User: How does a small helical protein grip a surface where exposed hydrophobic side chains lie beside lysines, arginines and a glycine-rich loop? The target is a DUF6883 domain-containing protein from Synechococcales.

Target sequence: MITPISLDFPLAKAEYLLTRVAEPGKGGDKRNYWQNILGFRSAEEIRKAILDEITVEKLKPQGMHPYGDRLVAIIQIDTPLGRSQSILTIWLVPFEAKIARFITAIPNHQKR

Starting 63-residue minibinder: SNEEAENALQNLFMAFWAALKNAGDPEGLARFKRIMAELQRETGSYQVETFWDIVEDAEEQEQ

Predicted complex (target, then binder):
Amino acid sequence: MITPISLDFPLAKAEYLLTRVAEPGKGGDKRNYWQNILGFRSAEEIRKAILDEITVEKLKPQGMHPYGDRLVAIIQIDTPLGRSQSILTIWLVPFEAKIARFITAIPNHQKR
Amino acid sequence: SNEEAENALQNLFMAFWAALKNAGDPEGLARFKRIMAELQRETGSYQVETFWDIVEDAEEQEQ
């Protein structure tokens, strides 16, 4: 079990959330969710909203696979529309590393 | 538990994808993509939904 000591959230990953549209076999439409449903207008707003709530202690290991250790955290973020939103964040710790890199975030579809 | 089963499934998906890429099997990759798309439609599982985000990140790191 890997316990990272820090987080890496490249701005490009937040830009990915604002630019990724649905493709067959490639998952959901991220731009529509982050921009139109949640009201975020910049990658910096998304990155700040997530970083304000995430801590390494919230990351739960999900198992080792070919690219490293996958970690998940469910957090509540403030949105530009004034609502708190529950999101599921996905992070990866590359092998031999101690830094969790942000991969993506999606709506938290799980029951409470 | 269901969460543990879903996590194991994600890890299996990643292992299959990696094996198909290493074998250079383009028809296998296309077939796997179709299967994943069907699972996404049928289940809506976040494990299926985020699989491609992880693959894209991993391929970015390889370049």

Reply: It has to cover the nonpolar patches without leaving buried polar groups unpaired. All structures and binding changes here are computed predictions, not experimental observations. Each candidate is compared with the reference, the best design so far, initially your starting sequence.

User: Binder I54, in helix 3, only grazes target H65, R70, I90 and I103. What does I54R do?

Reply: It is predicted to bind much more weakly. No reliable pose emerges, but a positive charge beside the target's R70 and isoleucines is plausibly costly.

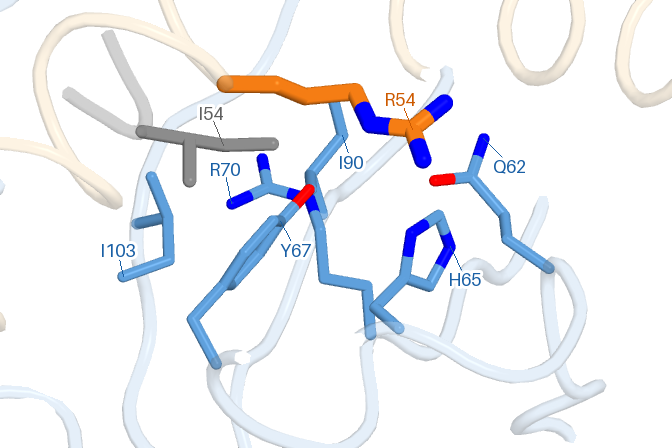
I54R near target H65, R70, I90 and I103, with the old side chain gray, the new one orange and target residues blue. Each close-up shows one of several predicted models, with close polar atoms joined by dashes; the description keeps to bonds found in a majority of the models.

User: Binder E49 rests against target I106. What about E49L?

Reply: Predicted binding is essentially unchanged. Leucine finds no lasting partner, so the glutamate's contact probably contributes little.

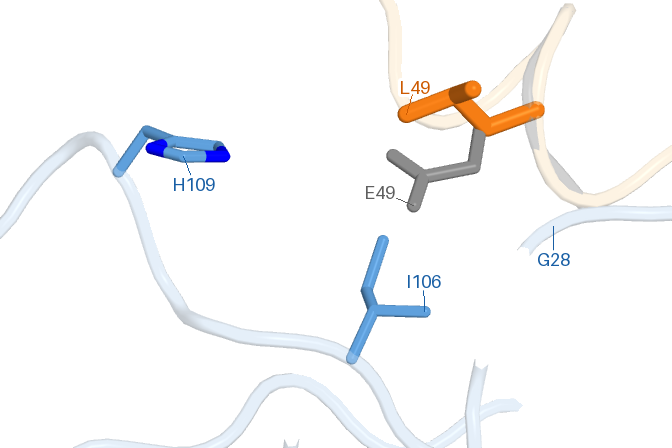
E49L with target G28, I106 and H109.

User: And E49D+I54Y, changing both of those residues?

Reply: Again, predicted binding holds level. D49 merely brushes target K30 and I106, while Y54 lies against H65, R70, I90, L92 and I103 and hydrogen-bonds to the W91 backbone. There seems to be room for a ring, though the two substitutions could offset each other.

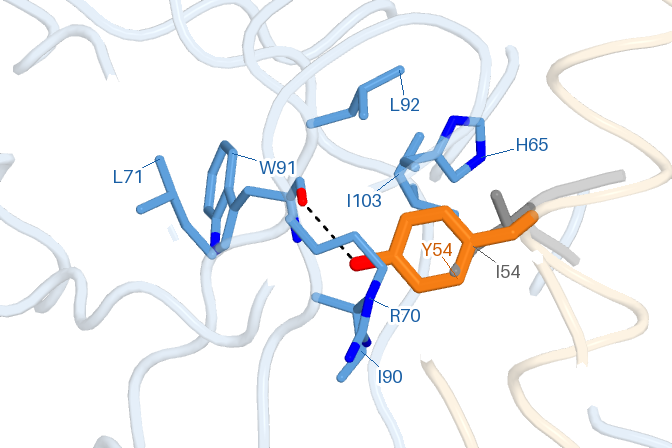
I54Y among target H65, R70, I90, W91, L92 and I103.

User: Binder D57 forms salt bridges with target K13 and R101 and touches I103. How does D57E fare?

Reply: The candidate is predicted to bind more weakly, and its pose is uncertain. The charge is the same, so the extra methylene may misplace the carboxylate.

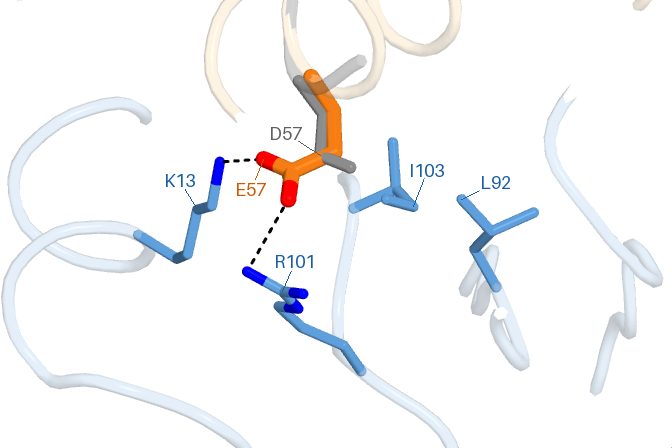
D57E with target K13, R101 and I103.

User: Binder T50 sits against target I90, T104 and I106. What happens with T50I?

Reply: This one is predicted to bind more tightly and becomes the reference. I50 keeps I90 and I106, and binder Y46 now reaches target P107 and H109. A fully nonpolar side chain likely suits those isoleucines better than one bearing a hydroxyl.

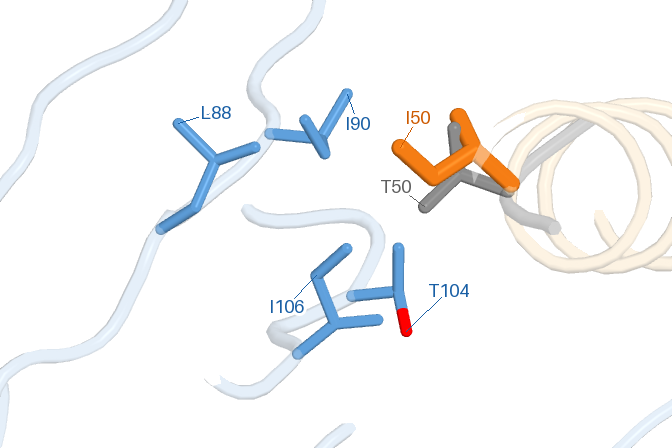
T50I with target I90, T104 and I106.

User: In helix 2, binder R41 leans on target G25. What about R41S?

Reply: The model shows no real change in binding. Serine hydrogen-bonds to the G25 backbone, perhaps making up for the lost packing.

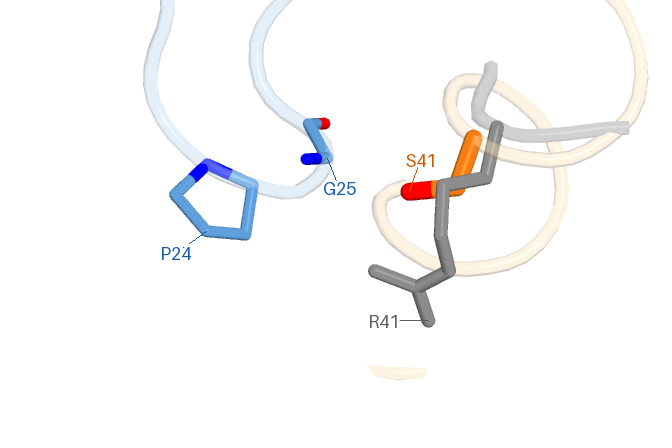
R41S beside target P24 and G25.

User: Binder N7, in helix 1, hydrogen-bonds to target Q62 and R70, and binder E60 pairs with target K13. What does N7Q+E60Y do?

Reply: The pair is predicted to bind more weakly. Q7 keeps the Q62 backbone bond but loses those to the Q62 side chain and R70, and Y60 has no stable partner. Either loss could be responsible.

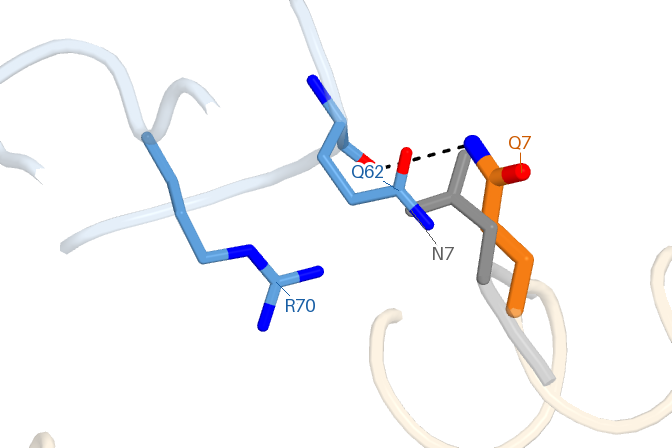
N7Q with target Q62 and R70.

User: What if binder D57, between target K13 and R101, becomes aromatic in D57F?

Reply: Weaker binding is predicted. The ring settles against target L92, R101 and I103, but that packing apparently cannot repay the lost salt bridges.

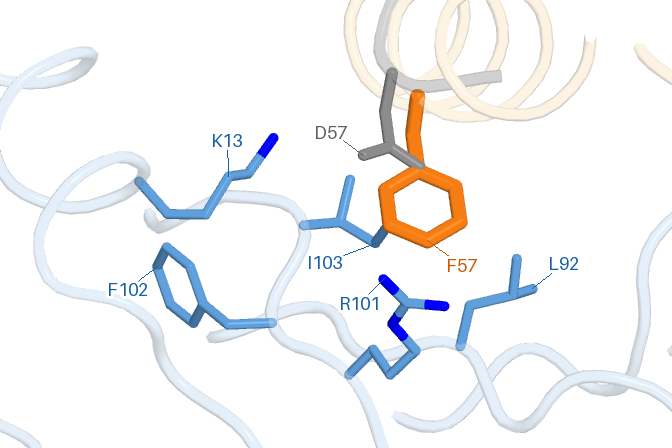
D57F with target K13, L92, R101 and I103.

User: E3A+D57N changes that same aspartate along with binder E3, which has no regular target contact. What follows?

Reply: It is predicted to bind far more weakly. A3 just skims target Q110, while N57 hydrogen-bonds to K13 and touches I103 but forms no salt bridge. The missing charge is the likely cause, although E3A may contribute.

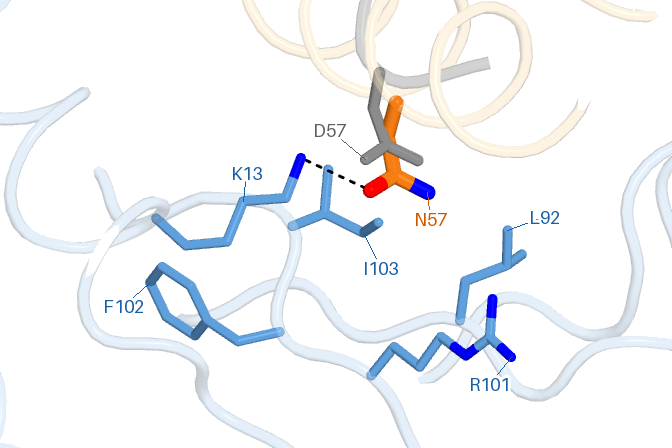
D57N with target K13, R101 and I103.

User: Binder D53 hydrogen-bonds to target Y16 and T104 and pairs with K30, while binder Q61 lies against target R101. What about D53L+Q61L?

Reply: Predicted binding weakens. L61 still meets R101, but L53 retains only packing against T104. Losing the aspartate's polar network probably matters most, though neither substitution is tested alone.

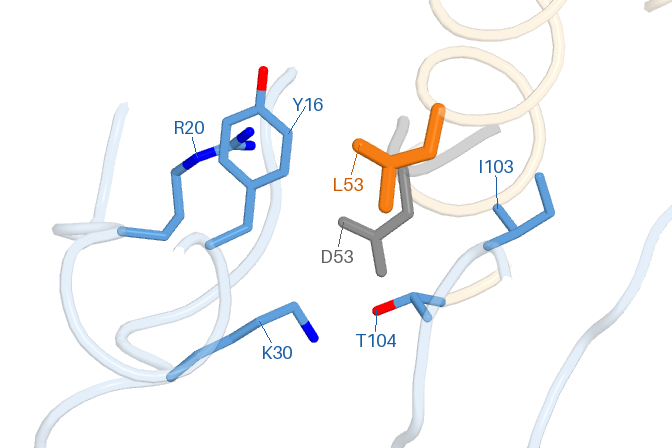
D53L with target Y16, K30 and T104.

User: Back at binder R41, against target G25, what does R41T give?

Reply: It is predicted to bind about as well as the reference. Like serine, threonine bonds to the G25 backbone, suggesting that this position tolerates small polar residues. R41 stays.

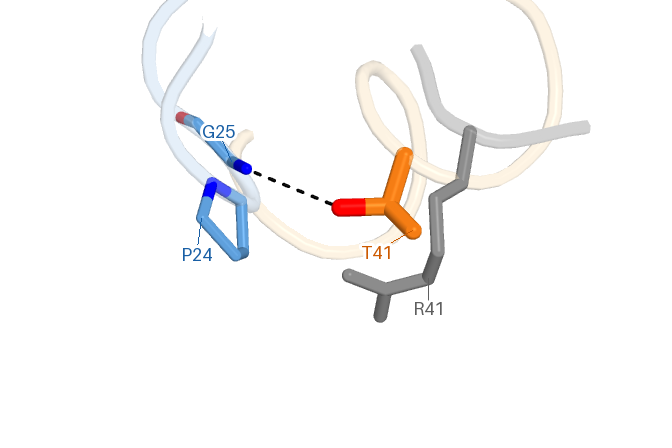
R41T beside target P24 and G25.

User: Binder A37 touches target G25, and binder I54 now contacts target H65. How does A37S+I54M do?

Reply: It is predicted to bind more tightly, so both substitutions join T50I in the reference. S37 adds a hydrogen bond to the target's K26 backbone, and M54 reaches I103 as well as H65. A hydroxyl suits exposed loop backbone, and flexible methionine may fill its space better, but the credit cannot be divided.

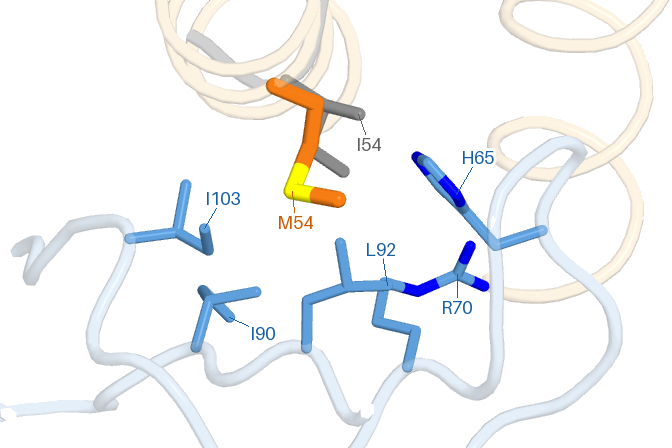
I54M with target H65, R70, L92 and I103.

User: Binder N11 hydrogen-bonds to target R70. What about N11D?

Reply: The prediction is weaker binding. D11 gains a salt bridge with R70 and contacts with target G63 and M64, which hardly explains the result. Burying the charge may be costly, and binder S37 and Q40 also lose their bonds to the target loop.

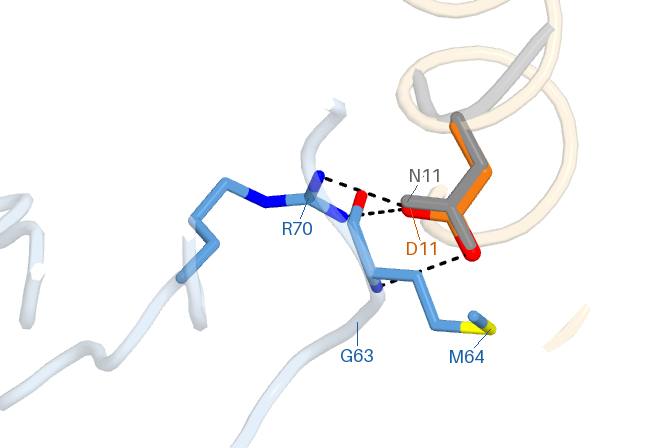
N11D with target G63, M64 and R70.

User: Binder A18 touches target P66, and binder D53 holds target Y16, K30 and T104. What does A18W+D53E do?

Reply: This candidate is predicted to bind more weakly. W18 gains no partner beyond P66, and E53 keeps Y16 and K30 but loses the hydrogen bond to T104. Either larger side chain might disturb the fit.

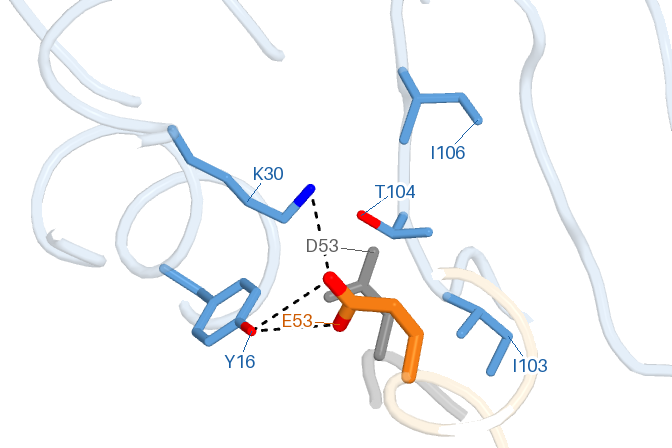
D53E with target Y16, K30 and T104.

User: And D57V, replacing the binder's salt-bridge partner for target K13 and R101?

Reply: A large drop in binding is predicted. Valine touches only target I103. Taken with the other substitutions here, this suggests that the site needs both a negative charge and aspartate's short reach.

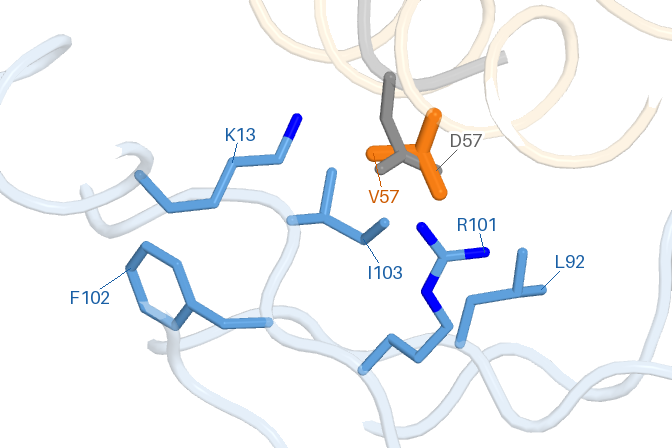
D57V with target K13, R101 and I103.

User: Binder Q10 lies along target R70, while binder E49 now pairs with target K30 and touches I106. What about Q10S+E49I?

Reply: Together they are predicted to bind more weakly. S10 hydrogen-bonds to R70, and I49 shifts to target G27 and G28, giving up the salt bridge. That loss may matter, but E49L made no difference in an earlier reference, so Q10S could equally be the cause.

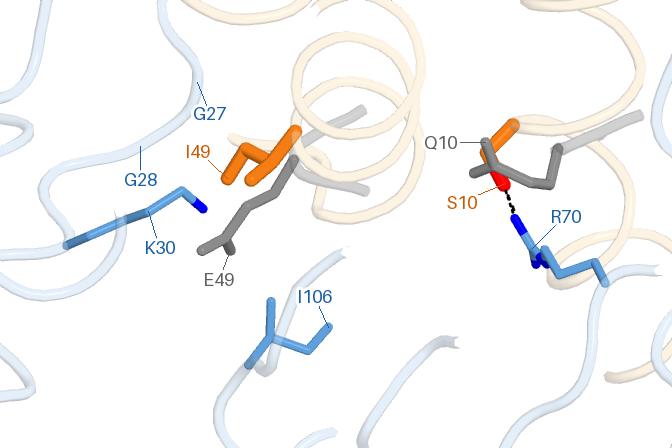
Q10S+E49I with target G27, G28, K30, R70 and I106.

User: Binder W52 covers target G25, K26 and G27, and binder A58 touches target Y67. What does W52L+A58I do?

Reply: It is predicted to bind more tightly and becomes the reference. L52 keeps K26 and G27, while I58 spans target Y67 and L92. Binder K21 also meets Y67, and binder S37 bonds to the target's E23 backbone. Isoleucine may fill a hydrophobic gap while leucine lets the loop settle, though their effects are not separated.

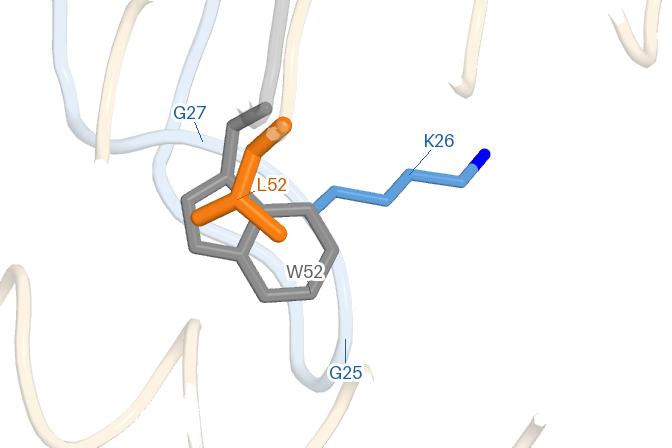
W52L with target G25, K26 and G27.

User: Which design is best overall?

Reply: That one, carrying A37S+T50I+W52L+I54M+A58I. It is predicted to bind much more tightly than the starting design, with a confidently modelled interface.

Final sequence: SNEEAENALQNLFMAFWAALKNAGDPEGLARFKRIMSELQRETGSYQVEIFLDMVEDIEEQEQ

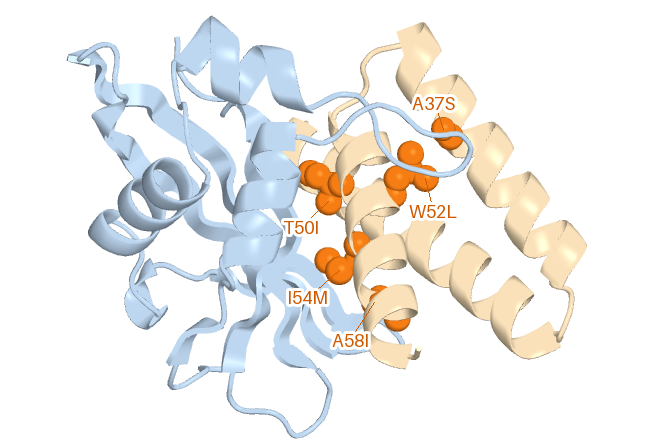
The final complex, with the target pale blue, the binder pale orange and side chains that differ from the start as orange spheres.

User: So what does this target want from a binder?

Reply: The predictions favor a helix 3 that combines well-placed acids with hydrophobic packing. Binder D57 should face target K13 and R101, and binder D53 should engage target Y16, K30 and T104. Beside them, they favor isoleucine at binder position 50, against target I90 and I106. Methionine at 54 and isoleucine at 58 cover target I103, L92 and Y67, though each is supported only as part of a pair.

The same caveat applies to binder S37 and L52, which meet the target's glycine-rich loop, while position 41 is more permissive. In helix 1, the predictions favor keeping the neutral amides N7, Q10 and N11 near target Q62 and R70. They argue against arginine at binder position 54, aspartate at 11, and lengthening or neutralizing D57 and, less certainly, D53.